Minibinder variants against stage III sporulation protein AH

Target, stage III sporulation protein AH from Staphylococcaceae: MLTIQNEPKREAYNALIDFAFDICEEFQLVVRTDILQYKDSFLDLNDWFGDAFVEVHEQHEWPSTNLFDDTAKVYYFKTTDEAKRVLKENAESMFEWIHPELPEDLCFFKDGEAWLSSSSELKELYVYPTSVNEIHALKNIDGLKVLDIQF

Starting binder, 63 residues: MEKTAKERFKEHSAWERREASKLEGKIEKYIDLNEEAAEVYIRMLNRIELQMSRYVAKMLANQ

Folding the sequences together gives this model.
């Protein structure tokens, strides 16, 4: 497991998104419908990323969070070129993906498993690399403070 | 028959309580060996405890 100790911003954010899109087939964003104020937020989110939309589920949990008895709407998208552009255009930093302005907790999936997990509320970023090459690539992204704690 | 708040907490938080225990062990092991790793384990433990705390608070508010 790797942790990114700082918030990726601007060029580092863009580079991390580029790398995640090269590695992963799917990403997720969450609408916190468990919070009454946001129950009807982002109703058009399925259209934000062009044809990338896959599905939406009411879920008790996602990689960064467990709501126990409550659910939120978890949206899944393909890592398409249009989706990548939209992620870069709507935010300049990783933890800008949070209510009320944006859906939250951007996560990426490789082969159906969480590859990058984020909590914007808690400002936490974890990566679960599947090869040494992924570890080296992440450590070579300028502006990321990467800590490897697998050892 | 409806379950009590304590029973619901135990059922829904079993994984979180087990992970918290594992993280406490990792913190104890690494606090003097690798302070940066211990700090990450502390943050992970704090997140899990916060999630459980929020769940308990919500159950009590709904009673």
């Amino acid at each position: 497991m790797l942790t990114i100790q700082n918030e990726p911003k601007r060029e580092a954010y863009n580079a991390l998104i580029d790398f995640a899109f090269d590695i992963c087939e799917e990403f997720q964003l969450v609408v916190r419908t468990d919070i009454l104020q946001y129950k009807d937020s982002f109703l058009d989110l399925n259209d934000w990323f062009g044809d990338a939309f896959v599905e939406v589920h009411e879920q008790h949990e996602w990689p960064s969070t467990n709501l126990f008895d409550d659910t939120a709407k978890v949206y899944y998208f393909k890592t398409t070129d249009e989706a990548k552009r939209v992620l870069k255009e709507n935010a300049e930093s990783m933890f800008e993906w949070i209510h009320p302005e944006l859906p939250e907790d951007l996560c990426f999936f490789k082969d159906g498993e969480a590859w990058l997990s984020s909590s914007s509320e808690l400002k936490e970023l974890y990566v679960y690399p599947t090869s040494v090459n992924e570890i080296h690539a992440l450590k070579n992204i300028d502006g990321l403070k990467v800590l490897d704690i697998q050892f | 028959m409806e379950k009590t708040a304590k029973e619901r907490f135990k059922e829904h938080s079993a994984w979180e309580r087990r992970e918290a225990s594992k993280l406490e062990g990792k913190i104890e092991k690494y606090i003097d060996l690798n302070e940066e790793a211990a700090e990450v384990y502390i943050r992970m433990l704090n997140r899990i405890e916060l999630q459980m705390s929020r769940y308990v608070a919500k159950m009590l508010a709904n009673q």

The site spans strands and loops of the target. The strands present Met1, Tyr126, Leu147 and Ile149 for packing, along with the acidic Glu124. The loops supply Phe68, Leu122, Phe151 and further acids, including Asp69, Asp70 and Glu121. The binder makes most of its contacts through helix 2.

All structures and binding effects here are computed rather than measured, and may be mistaken. Each trial changes the binder's parent sequence, meaning the best design so far.

1. Y41S and R47Y alter helix 2, where Tyr41 rests on target Ile149 and Arg47 contacts target Ser64, Leu122 and Glu124. Carrying both, the binder forms a weaker predicted interaction than the parent sequence. No reliable pose emerges, so lost aromatic packing and a lost salt bridge to target Glu124 are only possible causes.

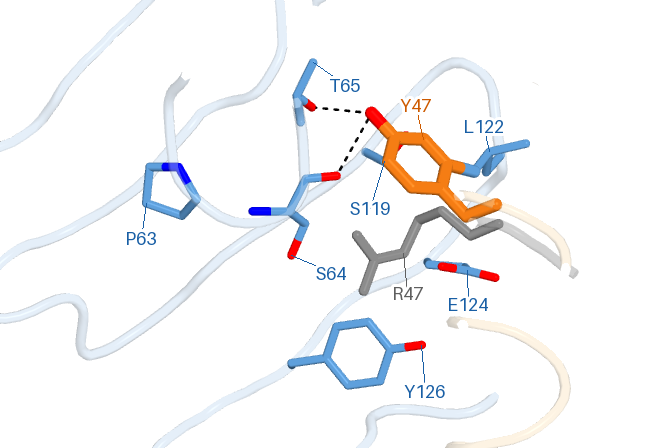
R47Y near target Ser64, Leu122 and Glu124, with the old side chain gray, the new one orange and target residues blue. Only one of the repeated predictions is pictured each time, with dashes for its possible hydrogen bonds; the description keeps to bonds found in a majority of the models.

2. H12V and M52I replace a helix 1 histidine that hydrogen-bonds to target Asp69 and a helix 2 methionine that grazes target Phe68. The variant should bind about as well as the parent sequence, which is retained. Val12 lies against target Phe68, perhaps offsetting the lost hydrogen bond, while Ile52 only brushes that ring.

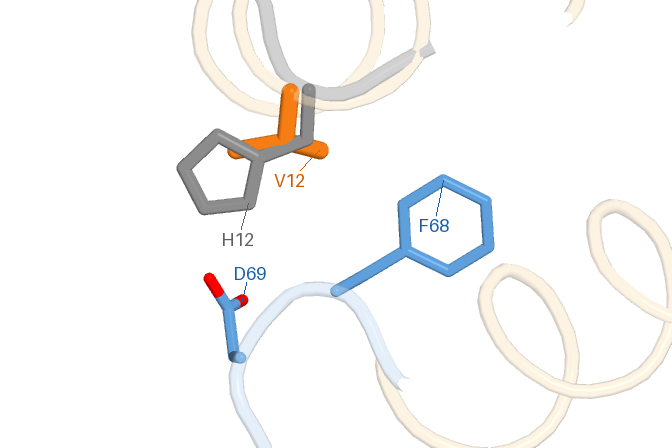
H12V beside target Phe68 and Asp69.

3. R43N and R54M remove two helix 2 arginines: Arg43 scarcely reaches target Glu124, and Arg54 forms a salt bridge with target Glu121. Built from the parent sequence, the variant is predicted to be the weaker binder. Its placement is uncertain, but losing positive charge plausibly hurts on this acidic surface.

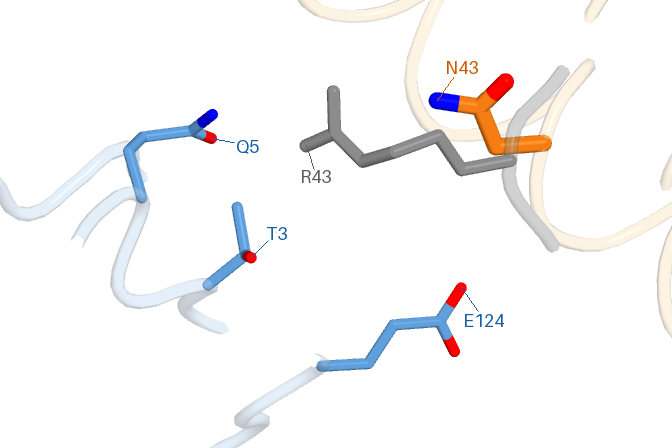
R43N with target Thr3, Gln5 and Glu124.

4. R43K and R54G change the same arginines, which face target Glu124 and Glu121. Compared with the parent sequence, they produce looser predicted binding, with no dependable pose. Lysine keeps its charge, whereas glycine cannot form a salt bridge and tends to destabilize helices, though the two effects are not separated.

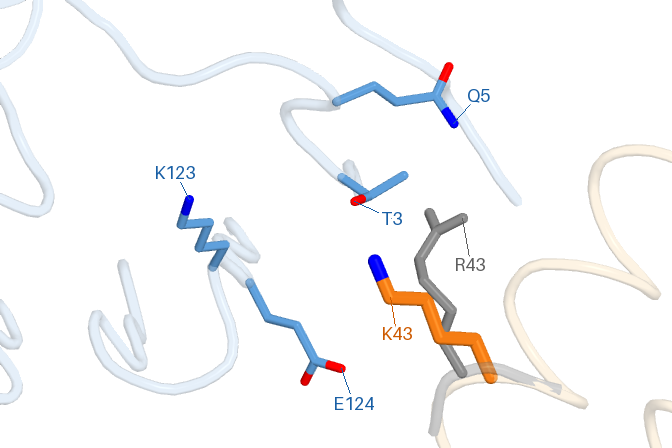
R43K with target Thr3, Gln5, Lys123 and Glu124.

5. A37L and Y55H replace Ala37, which sits against target Ile149, and Tyr55, which contacts target Phe68 and hydrogen-bonds to target Asp69. With these changes, the modelled interaction is weaker than that of the parent sequence. The new contacts are unclear. Leucine may crowd a small space, or histidine may cover the loop less well.

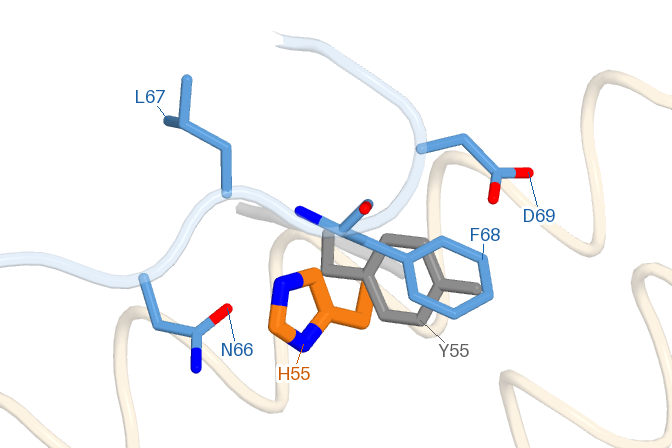
Y55H by the target loop from Asn66 to Asp69.

6. Y41M and R54H change the tyrosine on target Ile149 and the arginine paired with target Glu121. The variant should bind less tightly than the parent sequence. It cannot be placed with confidence, but histidine, shorter and mostly neutral, is probably a poor substitute in a salt bridge, and the lost tyrosine ring may also matter.

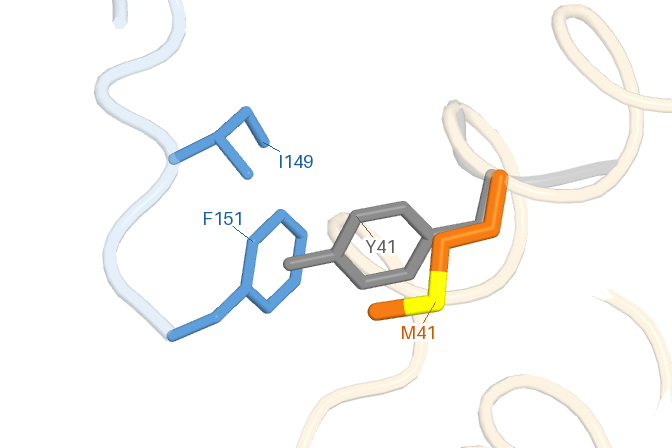
Y41M next to target Ile149 and Phe151.

7. D32N neutralizes a helix 1 aspartate that has no persistent target contact. The variant is predicted to be neither stronger nor weaker than the parent sequence, which stays in place. Although its pose is uncertain, the result fits a position outside the interface.

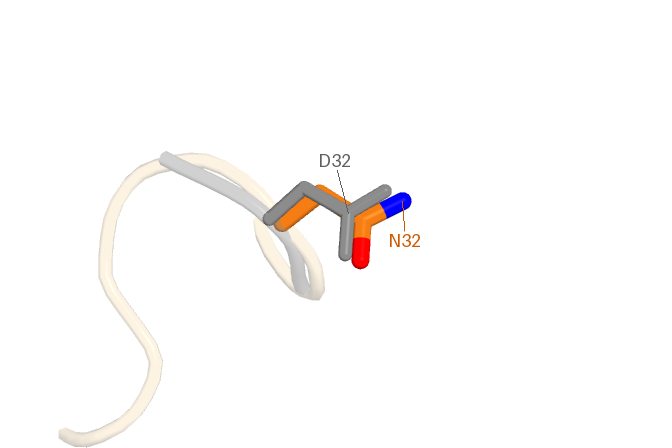
D32N, with no target residue near enough to draw.

8. R43E and K58E reverse two charges, at Arg43 near target Glu124 and at Lys58, which forms a salt bridge with target Asp70. The pair produces looser computed binding than the parent sequence. No trustworthy pose is available, but repulsion between the new glutamates and the target's acids is a reasonable inference.

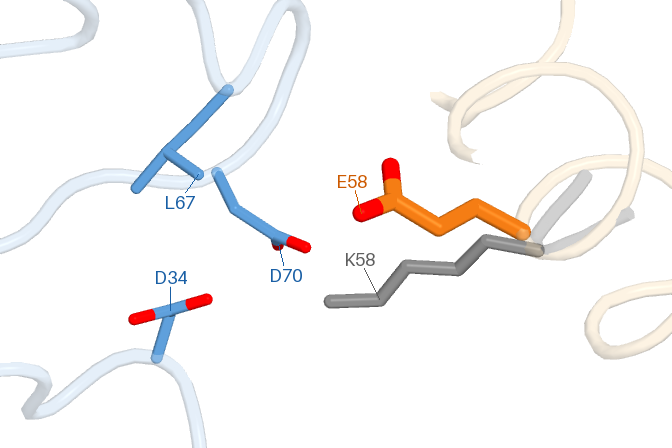
K58E laid onto the parent's pose, with target Asp34, Leu67 and Asp70.

9. Y30M and K58Q replace a helix 1 tyrosine that skims target Phe151 and the lysine paired with target Asp70. Carrying them, the binder is expected to interact more weakly than the parent sequence. Its contacts are unresolved. The missing lysine charge could be responsible, as could the missing ring.

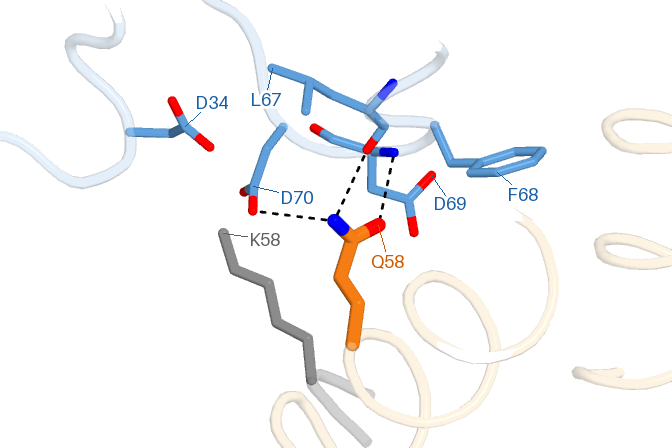
K58Q with target Asp34, Phe68, Asp69 and Asp70.

10. K26L and D32N alter two helix 1 residues, neither in steady contact with the target. The variant should bind more tightly than the parent sequence, and both changes are carried forward. Leu26 settles against target Phe151, while Asn32 still has no steady partner. Binder Leu23 and Met44 also gain contact with that ring, and binder Tyr41 hydrogen-bonds to the backbone of target Gln150, though binder Ala37 loses target Ile149. Since D32N alone makes little difference, the likely cause is leucine helping to form a hydrophobic cluster around the target's phenylalanine.

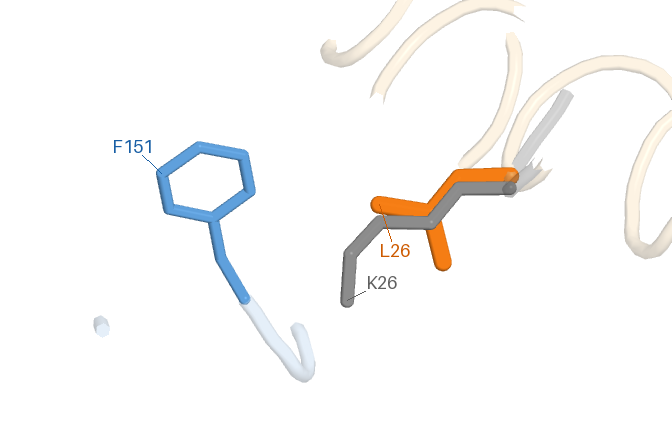
K26L beside target Phe151.

11. E16Q and R47Q each replace a charged residue. Glu16 in helix 1 hydrogen-bonds to target Asn66 and touches target Phe68, while Arg47 meets the target's Ser64 backbone, Leu122 and Glu124. Built from the parent sequence, the variant is predicted to be much the stronger binder and becomes the new parent. Gln47 keeps the backbone hydrogen bond and the leucine contact without the salt bridge, and Gln16 has no lasting contact. Binder Arg8, His12 and Trp15 gain packing against target Asp69, Phe68 and Asn66, respectively. Removing a negative charge may let helix 1 settle on this acidic loop, or glutamine may fit position 47 better. Neither change is tested alone.

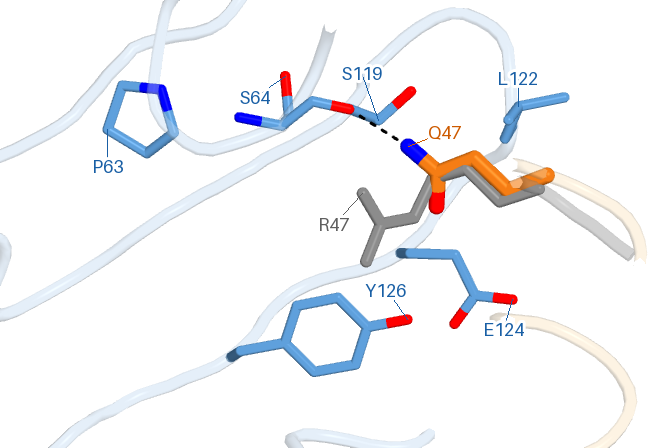
R47Q with target Ser64, Leu122, Glu124 and Tyr126.

12. Y30F and R43Q change Tyr30, now against target Gln150, and Arg43, now in a salt bridge with target Glu124. Compared with the parent sequence, they produce far looser predicted binding. The pose is unreliable. Loss of the salt bridge is a plausible cause, but the tyrosine hydroxyl may also contribute.

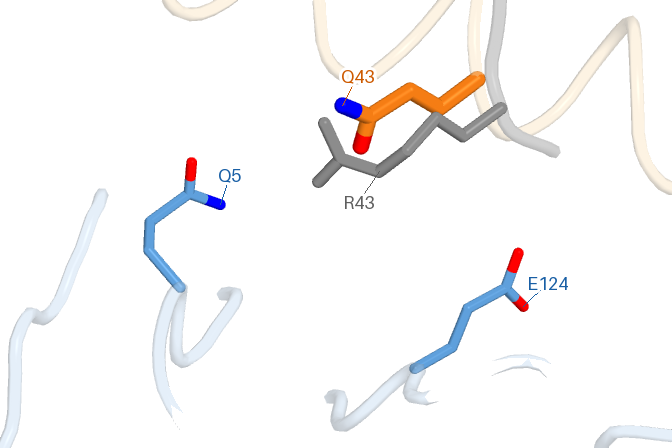
R43Q near target Gln5 and Glu124.

13. R8K and R43E replace arginines that form salt bridges with target Asp69 and Glu124, respectively. Carrying both, the binder forms a far weaker modelled interaction than the parent sequence, with no well-defined pose. Glu43 probably repels target Glu124, and the shorter Lys8 may reach its partner less easily.

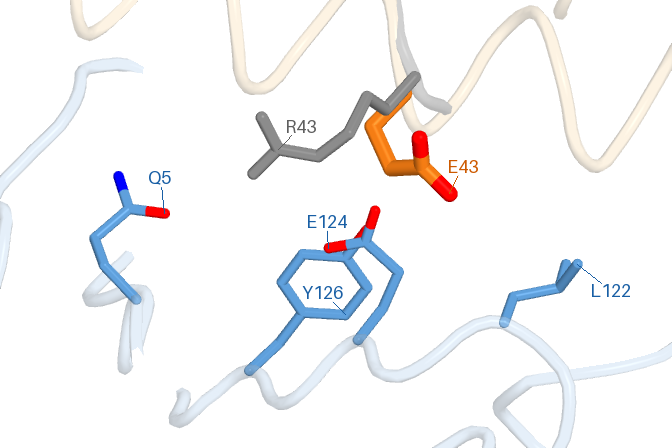
R43E laid onto the parent's pose, with target Gln5, Leu122, Glu124 and Tyr126.

14. M52F changes a helix 2 methionine that by now rests on target Phe68. The variant should bind more tightly than the parent sequence, and the change is kept. Phe52 has the same partner, which suggests that a rigid aromatic ring fits against it better than flexible methionine does.

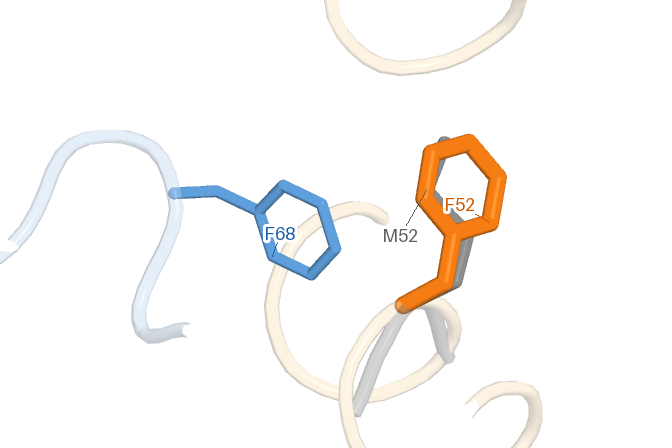
M52F beside target Phe68.

15. R43A and Y55Q replace the arginine paired with target Glu124 and the tyrosine lying on target Phe68 and Asp69. Set against the parent sequence, the variant is predicted to be by far the weaker binder. Ala43 hardly reaches the glutamate, while Gln55 keeps both loop contacts and adds a hydrogen bond to target Asp69. That bond apparently cannot make up for the combined loss of a salt bridge and an aromatic surface.

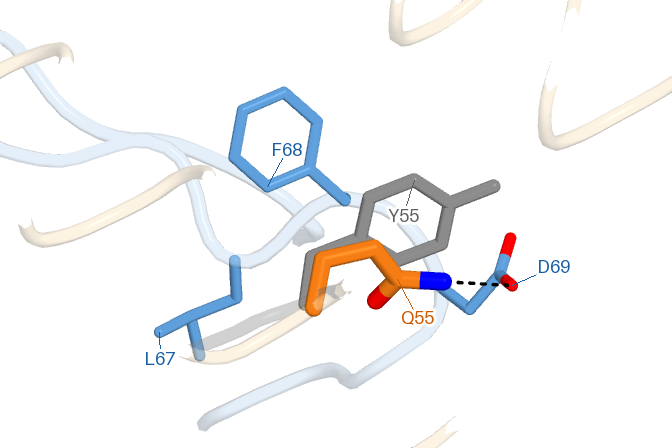
Y55Q with target Leu67, Phe68 and Asp69.

16. M44V and F52L alter Met44, which nestles among target Met1, Tyr126 and Phe151, and Phe52, which meets target Phe68. They produce much looser computed binding than the parent sequence. The new contacts cannot be assigned, but these smaller side chains may leave either hydrophobic patch underfilled.

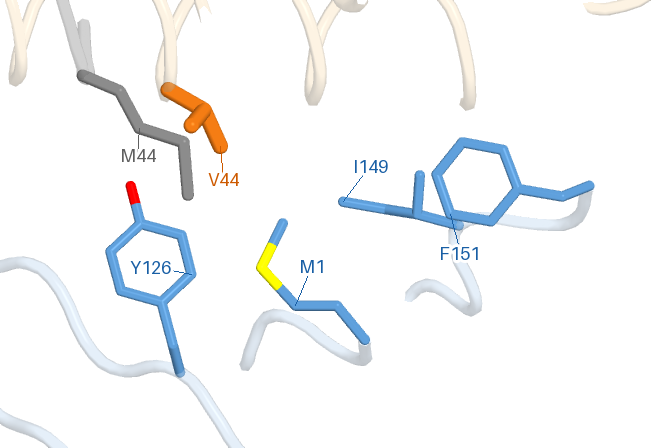
M44V among target Met1, Tyr126, Ile149 and Phe151.

17. L50P and Y55E replace Leu50, in marginal contact with target Leu122, and Tyr55, on target Phe68 and Asp69. With both, the predicted interaction is far weaker than that of the parent sequence. The binder adopts a different pose, in which Pro50 and Glu55 merely graze target Tyr128 and Gly112. Proline probably distorts helix 2, and glutamate may be repelled by the acidic loop.

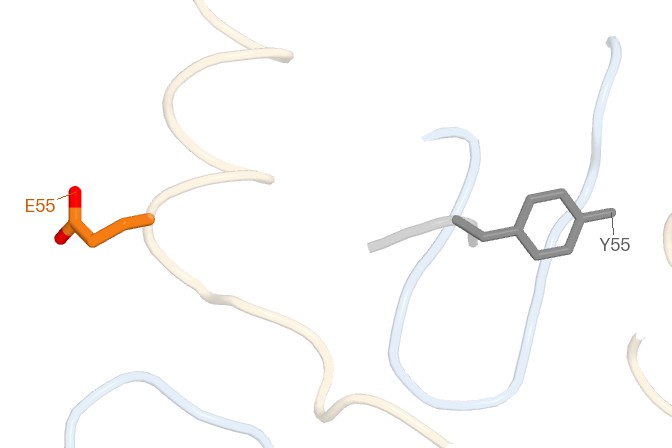
Y55E with the parent laid onto the variant's pose, and no target residue near enough to draw.

18. H12W enlarges the histidine that touches target Phe68 and hydrogen-bonds to target Asp69. The variant should bind far less tightly than the parent sequence. Yet Trp12 keeps both interactions and adds contact with target Asn66, while binder Arg43 gains a hydrogen bond to target Gln5. The contacts do not explain this result.

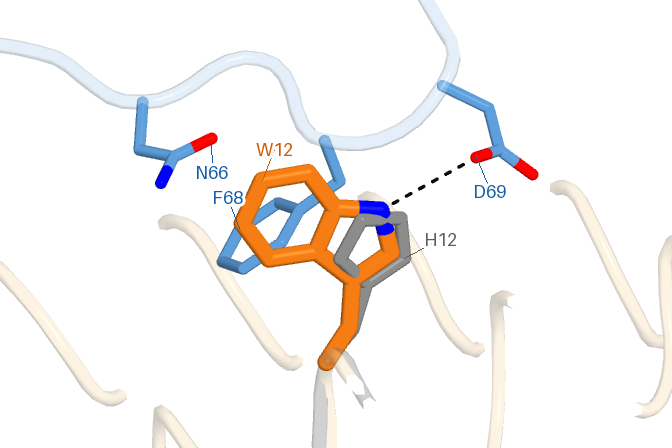
H12W with target Asn66, Phe68 and Asp69.

The best design comes from trial 14 and carries E16Q, K26L, D32N, R47Q and M52F. Its interface is confidently modelled, and it is predicted to bind far more tightly than the starting binder.

Final sequence: MEKTAKERFKEHSAWQRREASKLEGLIEKYINLNEEAAEVYIRMLNQIELQFSRYVAKMLANQ

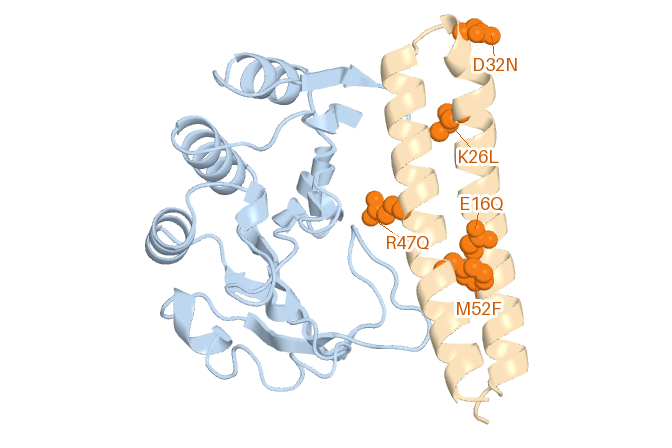
The final complex, with the target pale blue, the binder pale orange and side chains that differ from the start as orange spheres.

The predictions favor a binder that covers two hydrophobic patches. Around target Ile149 and Phe151, binder Leu26, Val40, Tyr41 and Met44 supply the nonpolar surface. Around target Phe68, the preference is for rings, supplied by binder His12, Trp15, Phe52 and Tyr55. The evidence for individual residues is clearest for Phe52, followed by Leu26.

They also favor positive charge opposite the target's acids, with binder Arg8, Arg43, Arg54 and Lys58 meeting target Asp69, Glu124, Glu121 and Asp70, although these positions are only varied in paired changes. Not every salt bridge is needed: neutral glutamines at binder positions 16 and 47 are favored together, and binder Gln47 and Gln51 hydrogen-bond to the backbone of target Ser64.

On the same predictions, the things to avoid are acids facing the target's acids, smaller side chains over either hydrophobic patch, proline or glycine within helix 2, and tryptophan at binder position 12, even though it makes additional contacts.